The target is a DUF4280 domain-containing protein from unclassified Prevotella.

Target sequence: MGKIVTNGAMLQCSFGTTPCSLAVSDPTRPQCGNMLVATIQDNTPANIPTFGMCQSLNNPQVSTATSAAMGTLTPQPCVPAITGAWAPGSAEMKVNGSPVLTNSCKCSCMWSGIISVQNPGNAAIADVK

Starting minibinder sequence: DEKKIIEKLEKLKKSEEFKELIKKLKGEEDYLVIAVNGDNMTFLFGDGKWFNVNISKDGDKYSFEIDTSKKGMDLSEEEKNKIKDALNKNFN

Modelled complex:
């Protein structure tokens, strides 16, 4: 098990220009010092707003802008199109029936971006077992 | 410093005394994670039950208050006192 991920975690997309701050606002979650615990279901636009600009040529806006610029890669605004839940999630720890998000989890964008956890957003985790 | 608190928590989690306390509290062994953020600790179990502990320091002494007000899990006063005693023994 890796580190638990909470609200305010810093995320990275392999085609994004800037990190994204994970937003978790569900008040029923366990809190780690006011930082709500994330799960693998935290994959919505409310959770993951943007990675700045997208550089993926699989993104039609990027490919169109790049063609218009005579082949010079021309990034376009990132609007994450997340294709599924984070994986793999914790095997041993669940919150409200959903596996807890860990710093080794990844999810994918429709334009082939791999989204990963750069910083889990909280202090170190102690494991009793 | 959070690093110092984490080192003391690592020692606590290896204690047989604390392991027995957790076993009695849950009625069975369960996965337990202890997270720290500033003056707050979160005891989070594998089934999603949890409680917070507020940490204060006065000089070289740590004080602990068990906080169940955020609807994590119910703890009796006896259970809270046992958790507090284990923390005091390990930190002080």
């Amino acid at each position: 098990m890796g580190k638990i991920v909470t609200n305010g975690a810093m995320l990275q997309c392999s085609f994004g220009t800037t990190p994204c701050s994970l937003a978790v606002s569900d008040p029923t979650r366990p809190q780690c010092g006011n930082m709500l615990v994330a799960t693998i279901q935290d994959n919505t636009p409310a959770n993951i707003p943007t990675f700045g600009m997208c550089q993926s040529l699989n993104n039609p806006q990027v490919s169109t802008a790049t063609s218009a610029a005579m082949g010079t890669l021309t990034p376009q605004p990132c609007v994450p199109a997340i294709t599924g839940a984070w994986a793999p999630g914790s095997a041993e720890m669940k919150v409200n029936g959903s596996p807890v998000l860990t710093n080794s989890c990844k999810c994918s964008c429709m334009w082939s971006g791999i989204i990963s956890v750069q910083n889990p957003g909280n202090a170190a985790i102690a494991d009793v077992k | 410093d959070e690093k110092k608190i984490i080192e003391k928590l690592e020692k606590l989690k290896k204690s047989e005394e604390f392991k027995e306390l957790i076993k009695k509290l849950k009625g069975e062994e369960d996965y337990l994670v202890i997270a720290v953020n500033g003056d707050n600790m979160t005891f989070l179990f594998g089934d999603g039950k949890w409680f917070n502990v507020n940490i204060s320091k006065d000089g070289d002494k740590y004080s602990f208050e068990i906080d169940t007000s955020k609807k994590g899990m119910d703890l009796s006063e006896e259970e809270k006192n046992k958790i507090k005693d284990a923390l005091n023994k390990n930190f002080n």

Every structure and binding effect described here is a computer prediction, not a measurement.

## Candidate 1

Binder Ile34, on the first strand, grazes target Ala124, Ile125 and Ala126. Is the Ile34Glu version a better binder than the starting sequence?

No, it is predicted to be far poorer. No reliable complex emerges, so its contacts are unknown, but a charge may be costly beside these nonpolar residues.

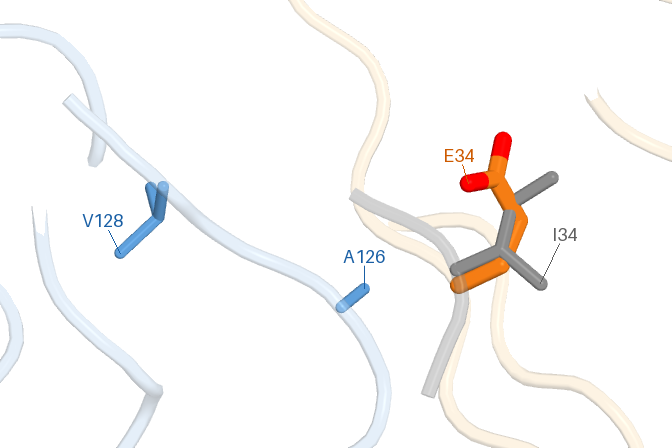
Ile34Glu, with the old side chain gray, the new one orange, and target Ala126 and Val128 blue. In every panel, a dashed line is a polar contact in that particular model; the text goes by what most predictions agree on, which may be fewer bonds.

## Candidate 2

Binder Gly46, in a loop, hydrogen-bonds backbone to backbone with target Lys94. Could Gly46Trp boost binding?

No, predicted binding falls sharply, and the binder's placement becomes uncertain. The loop probably needs glycine's small size or unusual backbone angles.

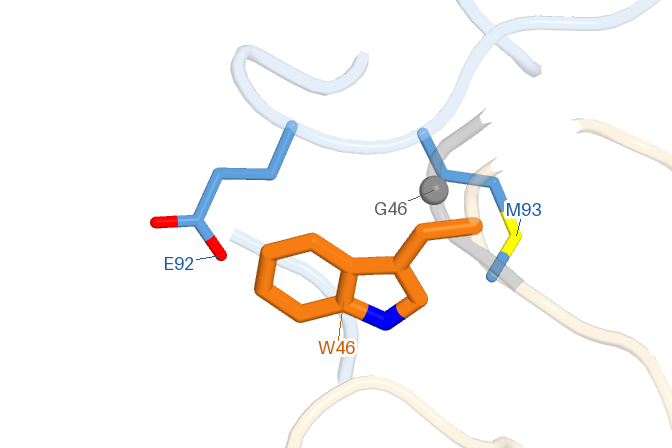
Gly46Trp beside target Glu92 and Met93.

## Candidate 3

Binder Asp47, in the same loop, only brushes target Lys94. With Asp47Glu, would the complex be more or less stable?

Much less stable, by prediction, with no dependable binding geometry. The charge is unchanged, so the loop's shape may rely on the shorter side chain.

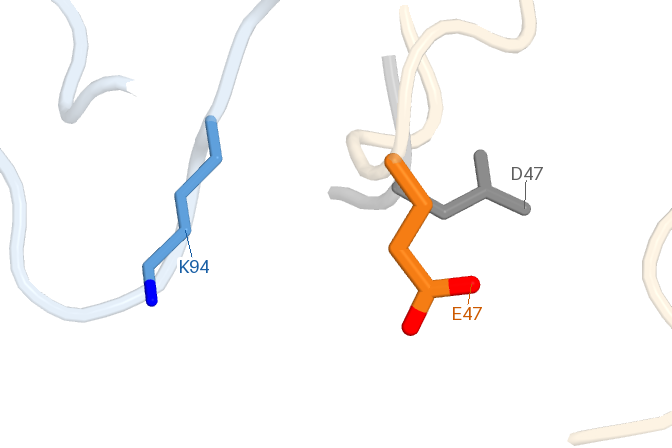
Asp47Glu, overlaid on the parent's pose, near target Lys94.

## Candidate 4

Binder Thr42, on the second strand, touches target Gln31 and Cys32 and hydrogen-bonds to the former's backbone, while binder Ile34 skims target Ala124 through Ala126. Which way does binding move with Ile34Tyr + Thr42Lys?

Predicted binding moves steeply downward, leaving no trustworthy pose. Either larger side chain could crowd the interface.

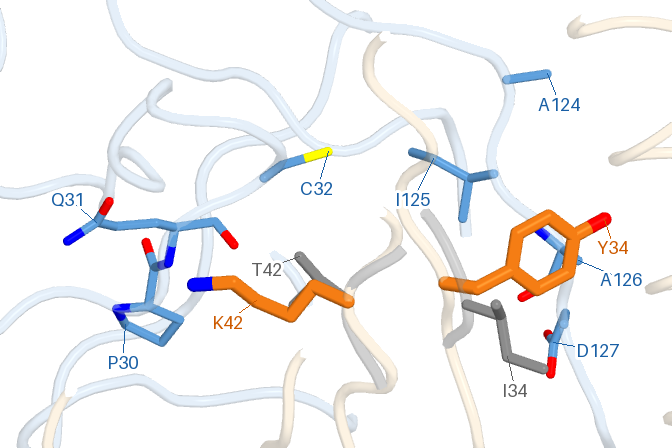
Ile34Tyr + Thr42Lys, overlaid on the parent's pose, with target Pro30 through Cys32 and Ala124 through Asp127.

## Candidate 5

Binder loop residue Tyr31 rests against target Glu92, and binder Val33, on the first strand, against target Ile4 and Met93. Does Tyr31His + Val33Ala make a better binder?

No, predicted binding is about the same. The histidine adds a hydrogen bond to target Glu92, while the alanine keeps only target Met93. Gain and loss may cancel, and neither replacement is kept.

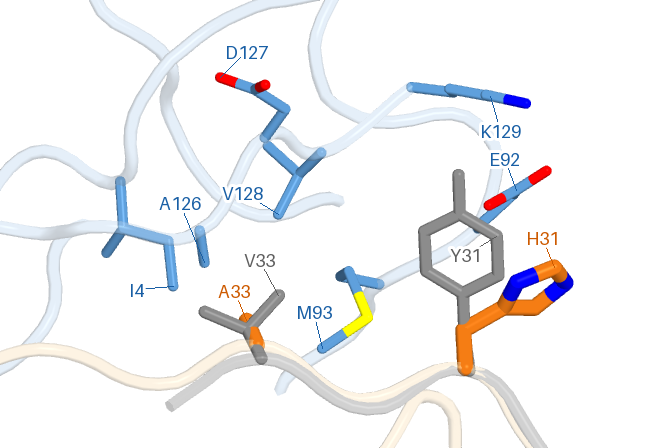
Tyr31His + Val33Ala near target Ile4, Glu92 and Met93.

## Candidate 6

Binder Trp50, on the third strand, lies against target Arg29 and Pro30, whereas binder loop residue Glu29 has no steady contact. Is Glu29Gly + Trp50Leu better than the parent sequence?

No, it is computed to bind far more poorly. The leucine reaches only target Pro30, which binder Leu44 loses. Binder Thr42 shifts its hydrogen bond from target Gln31 to Gly33. A smaller side chain may unsettle this patch, though the glycine could also loosen its loop.

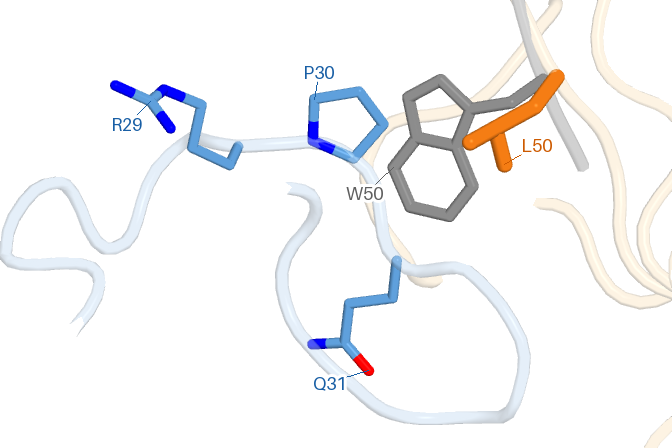
Trp50Leu beside target Arg29, Pro30 and Gln31.

## Candidate 7

Binder Ile34 still grazes target Ala124 through Ala126, and binder Trp50 covers target Arg29 and Pro30. Could Ile34Ala + Trp50Phe boost binding?

No, binding is expected to stay level, and the parent sequence stands. The alanine makes no steady contact, and the phenylalanine keeps target Pro30. This suggests that binder position 34 needs little bulk, and that a smaller nonpolar ring can cover the proline.

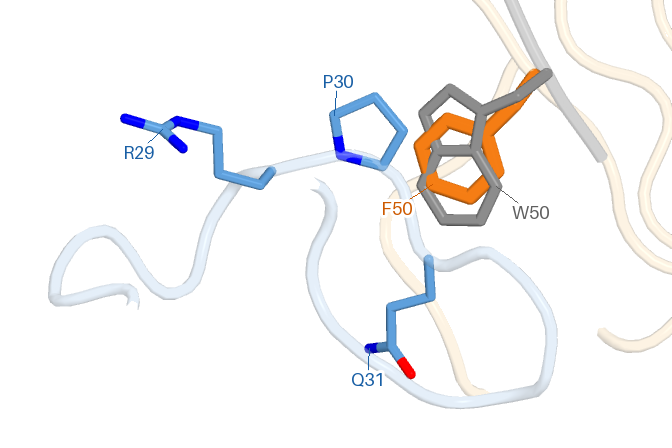
Trp50Phe with target Arg29, Pro30 and Gln31.

## Candidate 8

Binder Leu32, on the first strand, makes only glancing contact with target Ala126. Would Leu32Val leave the complex more or less stable?

More stable, according to the prediction, so this becomes the parent sequence. The valine has no steady target contact. However, binder Tyr31 gains a hydrogen bond to the target's Lys129 backbone, while binder Lys70 loses one to target Gln31. Candidate 7 shows both shifts without improving, so they do not explain the gain.

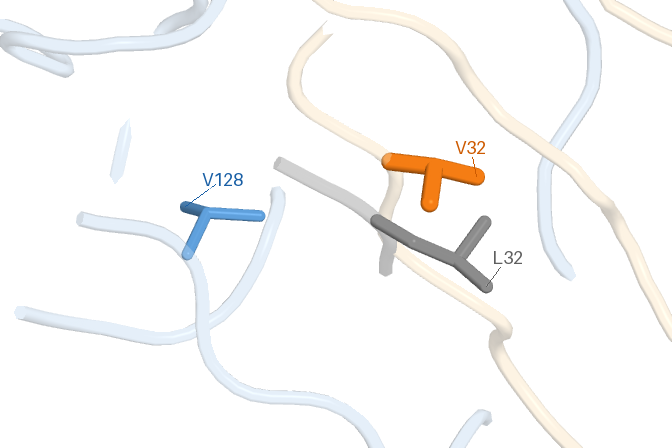
Leu32Val near target Val128.

## Candidate 9

Binder Asn37, on the first strand, now touches target Gly33 and Ala124, and binder Phe45, on the second, brushes target Met93. Which direction does binding take with Asn37Asp + Phe45Ile?

Sharply downward, in the prediction. The aspartate adds contact with target Ala123, and the isoleucine has no steady partner. Binder Gly46 and Gly48 lose their backbone bonds to target Lys94, while binder Asp47 engages target Lys94 through Asn96. Removing the neighboring phenylalanine may reshape that loop.

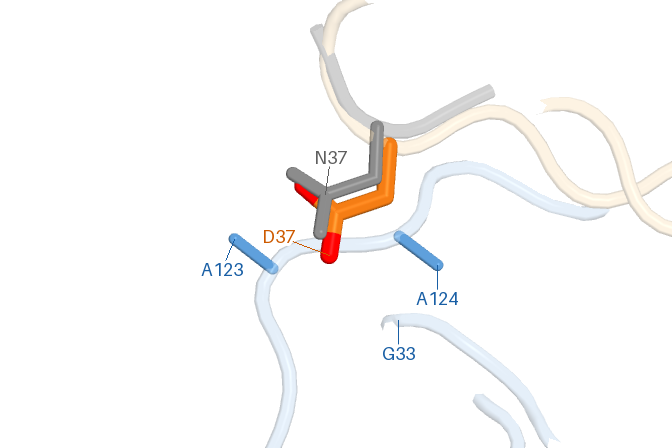
Asn37Asp with target Gly33, Ala123 and Ala124.

## Candidate 10

Binder Glu2, in the first helix, leans on target Ile125. Does Glu2Trp improve the binder?

No, predicted binding is essentially no different, and the replacement is dropped. Tryptophan touches the same residue, so its extra nonpolar surface seems to find little more to cover.

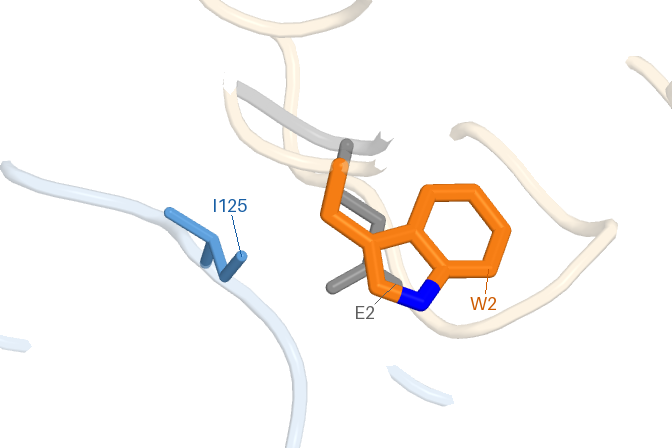
Glu2Trp beside target Ile125.

## Candidate 11

Binder Trp50 now rests on target Pro30 and Gln31, and binder loop residue Lys70 hydrogen-bonds to target Asn34. Does Trp50Tyr + Lys70Thr outperform the parent sequence?

No, it is modelled as a much poorer binder. The tyrosine keeps both contacts, but the threonine has none. Losing lysine's reach is a plausible cause, although the smaller, more polar ring may contribute.

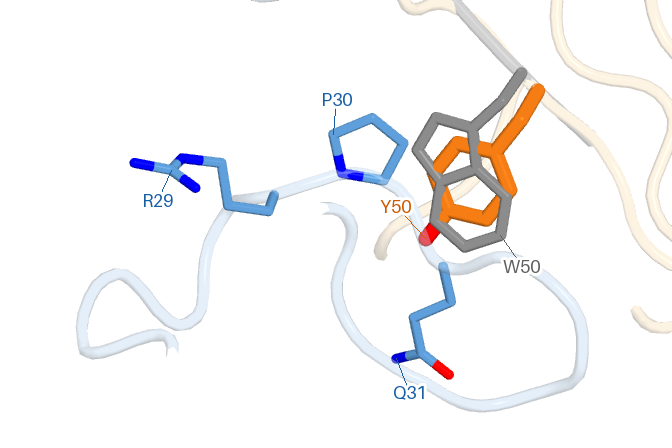
Trp50Tyr near target Arg29, Pro30 and Gln31.

## Candidate 12

Binder Asn37 touches target Gly33 and Ala124, while binder Ala86, in the third helix, has no steady contact. Could Asn37Asp + Ala86Val strengthen binding?

Yes, predicted binding improves, and both replacements join the parent sequence. The aspartate additionally touches target Ala123 and hydrogen-bonds to its backbone, and binder Asn40 bonds to the target's Gly33 backbone. The valine stays off the interface. A carboxylate readily accepts backbone hydrogen bonds, which may explain the gain, but the same aspartate accompanies a loss in candidate 9, and neither replacement is tested alone.

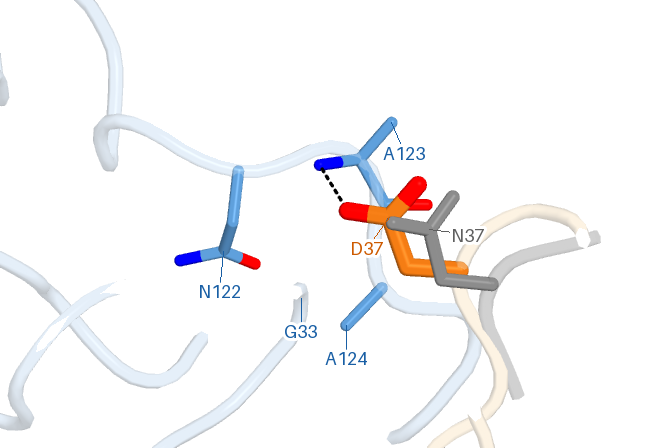
Asn37Asp among target Gly33, Asn122, Ala123 and Ala124.

## Candidate 13

Binder Tyr31 now contacts target Glu92, Met93, Val128 and Lys129, and binder Thr42 bonds to the target's Gln31 backbone. Would Tyr31Asp + Thr42His raise or lower the complex's stability?

The computed complex is far less stable. The new aspartate touches only target Glu92, a like charge, and the histidine bonds to target Gly33 instead. Binder Asp37 and Asn40 lose their bonds to the target backbone. Lost ring packing, repulsion and crowding could all contribute.

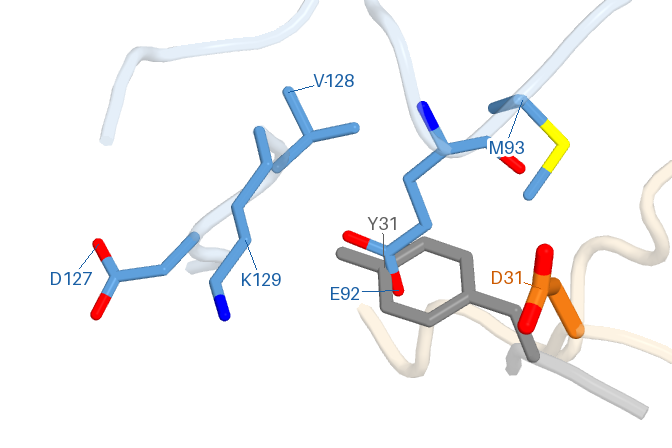
Tyr31Asp with target Glu92, Met93, Val128 and Lys129.

## Candidate 14

Binder Thr42 hydrogen-bonds to the target's Gln31 backbone, while binder Ile55, on the third strand, lacks a steady contact. Which way does Thr42Ser + Ile55Met move binding?

Upward, by prediction, and both are carried forward. Serine keeps the hydrogen bond, and methionine stays off the interface. Binder Asn40 settles against target Gly33 and Asn34, while binder Leu44 leaves target Pro30. Keeping the hydroxyl without the methyl may allow a closer fit, or methionine may adjust the binder's own packing.

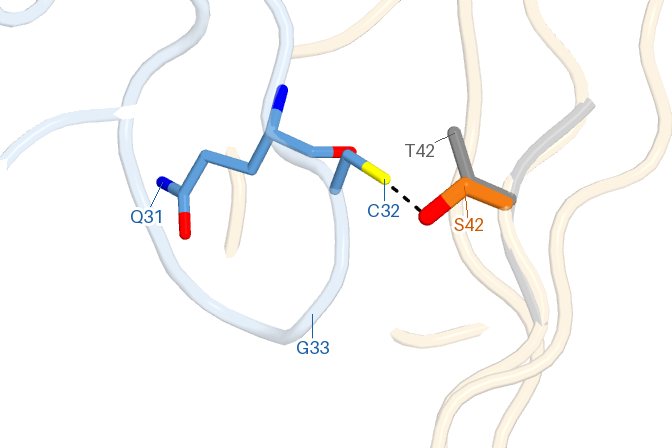
Thr42Ser beside target Gln31, Cys32 and Gly33.

## Candidate 15

Binder Leu44, on the second strand, meets target Met93, and binder Trp50 spans target Arg29 through Gln31. Does Leu44Tyr + Trp50His make a better binder?

No, the prediction is for a far worse one. The new tyrosine keeps target Met93 and bonds to the target's Gln31 backbone, but histidine covers only target Pro30. Binder Tyr31 also loses target Met93, Val128 and its bond to Lys129. The added hydrogen bond probably cannot repay the lost packing.

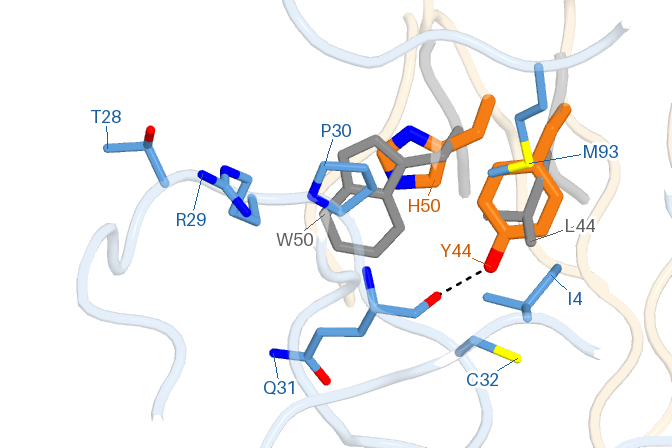
Leu44Tyr + Trp50His near target Arg29, Pro30, Gln31 and Met93.

## Candidate 16

Binder Tyr31 bridges target Glu92, Met93, Val128 and Lys129, and binder Leu44 touches target Met93. Is the Tyr31Ser + Leu44Phe version better than the parent sequence?

No, its expected binding is much poorer. Phenylalanine spreads across target Ile4, Pro30 through Cys32 and Met93, but serine holds nothing, and binder Gly46 loses its bond to target Lys94. Either the missing tyrosine ring or the added bulk may outweigh the new contacts.

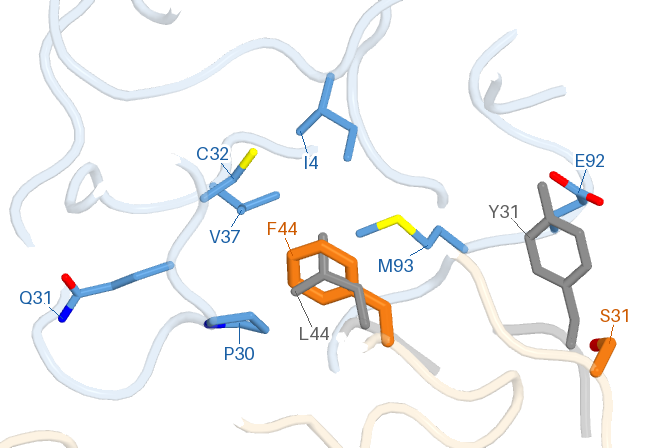
Tyr31Ser + Leu44Phe with target Ile4, Pro30 through Cys32, Glu92 and Met93.

## Candidate 17

Besides its packing, binder Tyr31 hydrogen-bonds to the target's Lys129 backbone. Binder Ala35, on the first strand, skims target Cys32 and Ala124 through Ala126. Could Tyr31Phe + Ala35Arg boost binding?

No, modelled binding drops greatly. Phenylalanine gains target Met1 but loses target Val128 and the hydrogen bond. Arginine lies against target Cys32 and Ala124 and bonds to target Asn122, while binder Asp37 loses its bond to target Ala123. The missing hydroxyl, arginine's bulk or both may be responsible.

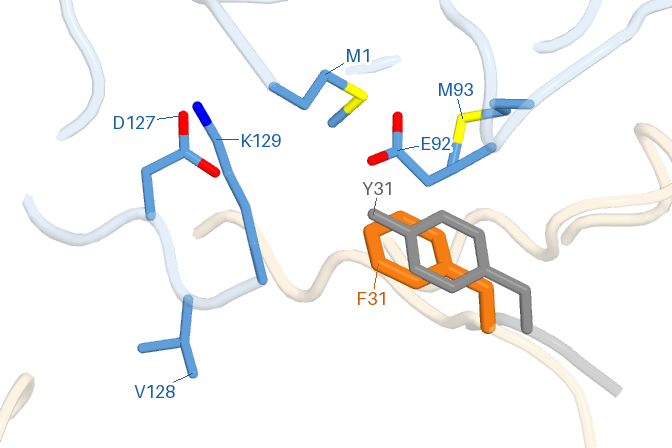
Tyr31Phe among target Met1, Glu92, Met93, Val128 and Lys129.

## The resulting design

Candidate 14 is the best overall. It carries Leu32Val + Asn37Asp + Thr42Ser + Ile55Met + Ala86Val and is predicted to bind far better than the start.

Final sequence: DEKKIIEKLEKLKKSEEFKELIKKLKGEEDYVVIAVDGDNMSFLFGDGKWFNVNMSKDGDKYSFEIDTSKKGMDLSEEEKNKIKDVLNKNFN

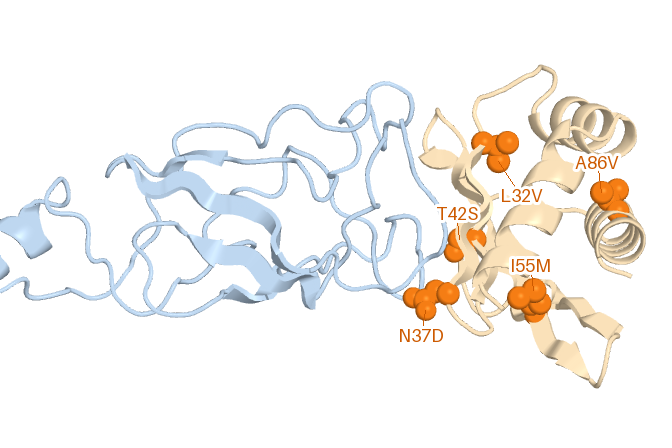
The final complex, with the target pale blue, the binder pale orange, and side chains that differ from the start as orange spheres.

## What this target wants

The predictions favor a binder that hydrogen-bonds to the backbone of the target's loops. Binder Val36 pairs backbone to backbone with target Ile125, as binder Gly46 and Gly48 do with target Lys94. Short polar residues supply more bonds: binder Asp37 to target Ala123, binder Asn40 to target Gly33, and binder Ser42 and Asn52 to target Gln31.

For packing, they favor tyrosine at binder position 31 and a largely nonpolar aromatic ring at binder position 50, over target Pro30. Modest nonpolar side chains, binder Val33 and Leu44, meet target Met93. The binder's first helix covers target Ile125, and its long Lys70 reaches target Asn34.

The clearest binder replacements to avoid are Ile34Glu, Gly46Trp and even the conservative Asp47Glu. With less certainty, because the evidence comes from paired replacements, the predictions also disfavor extra bulk at binder positions 35, 42 and 44, small polar residues at 31, and giving up Phe45 or Lys70.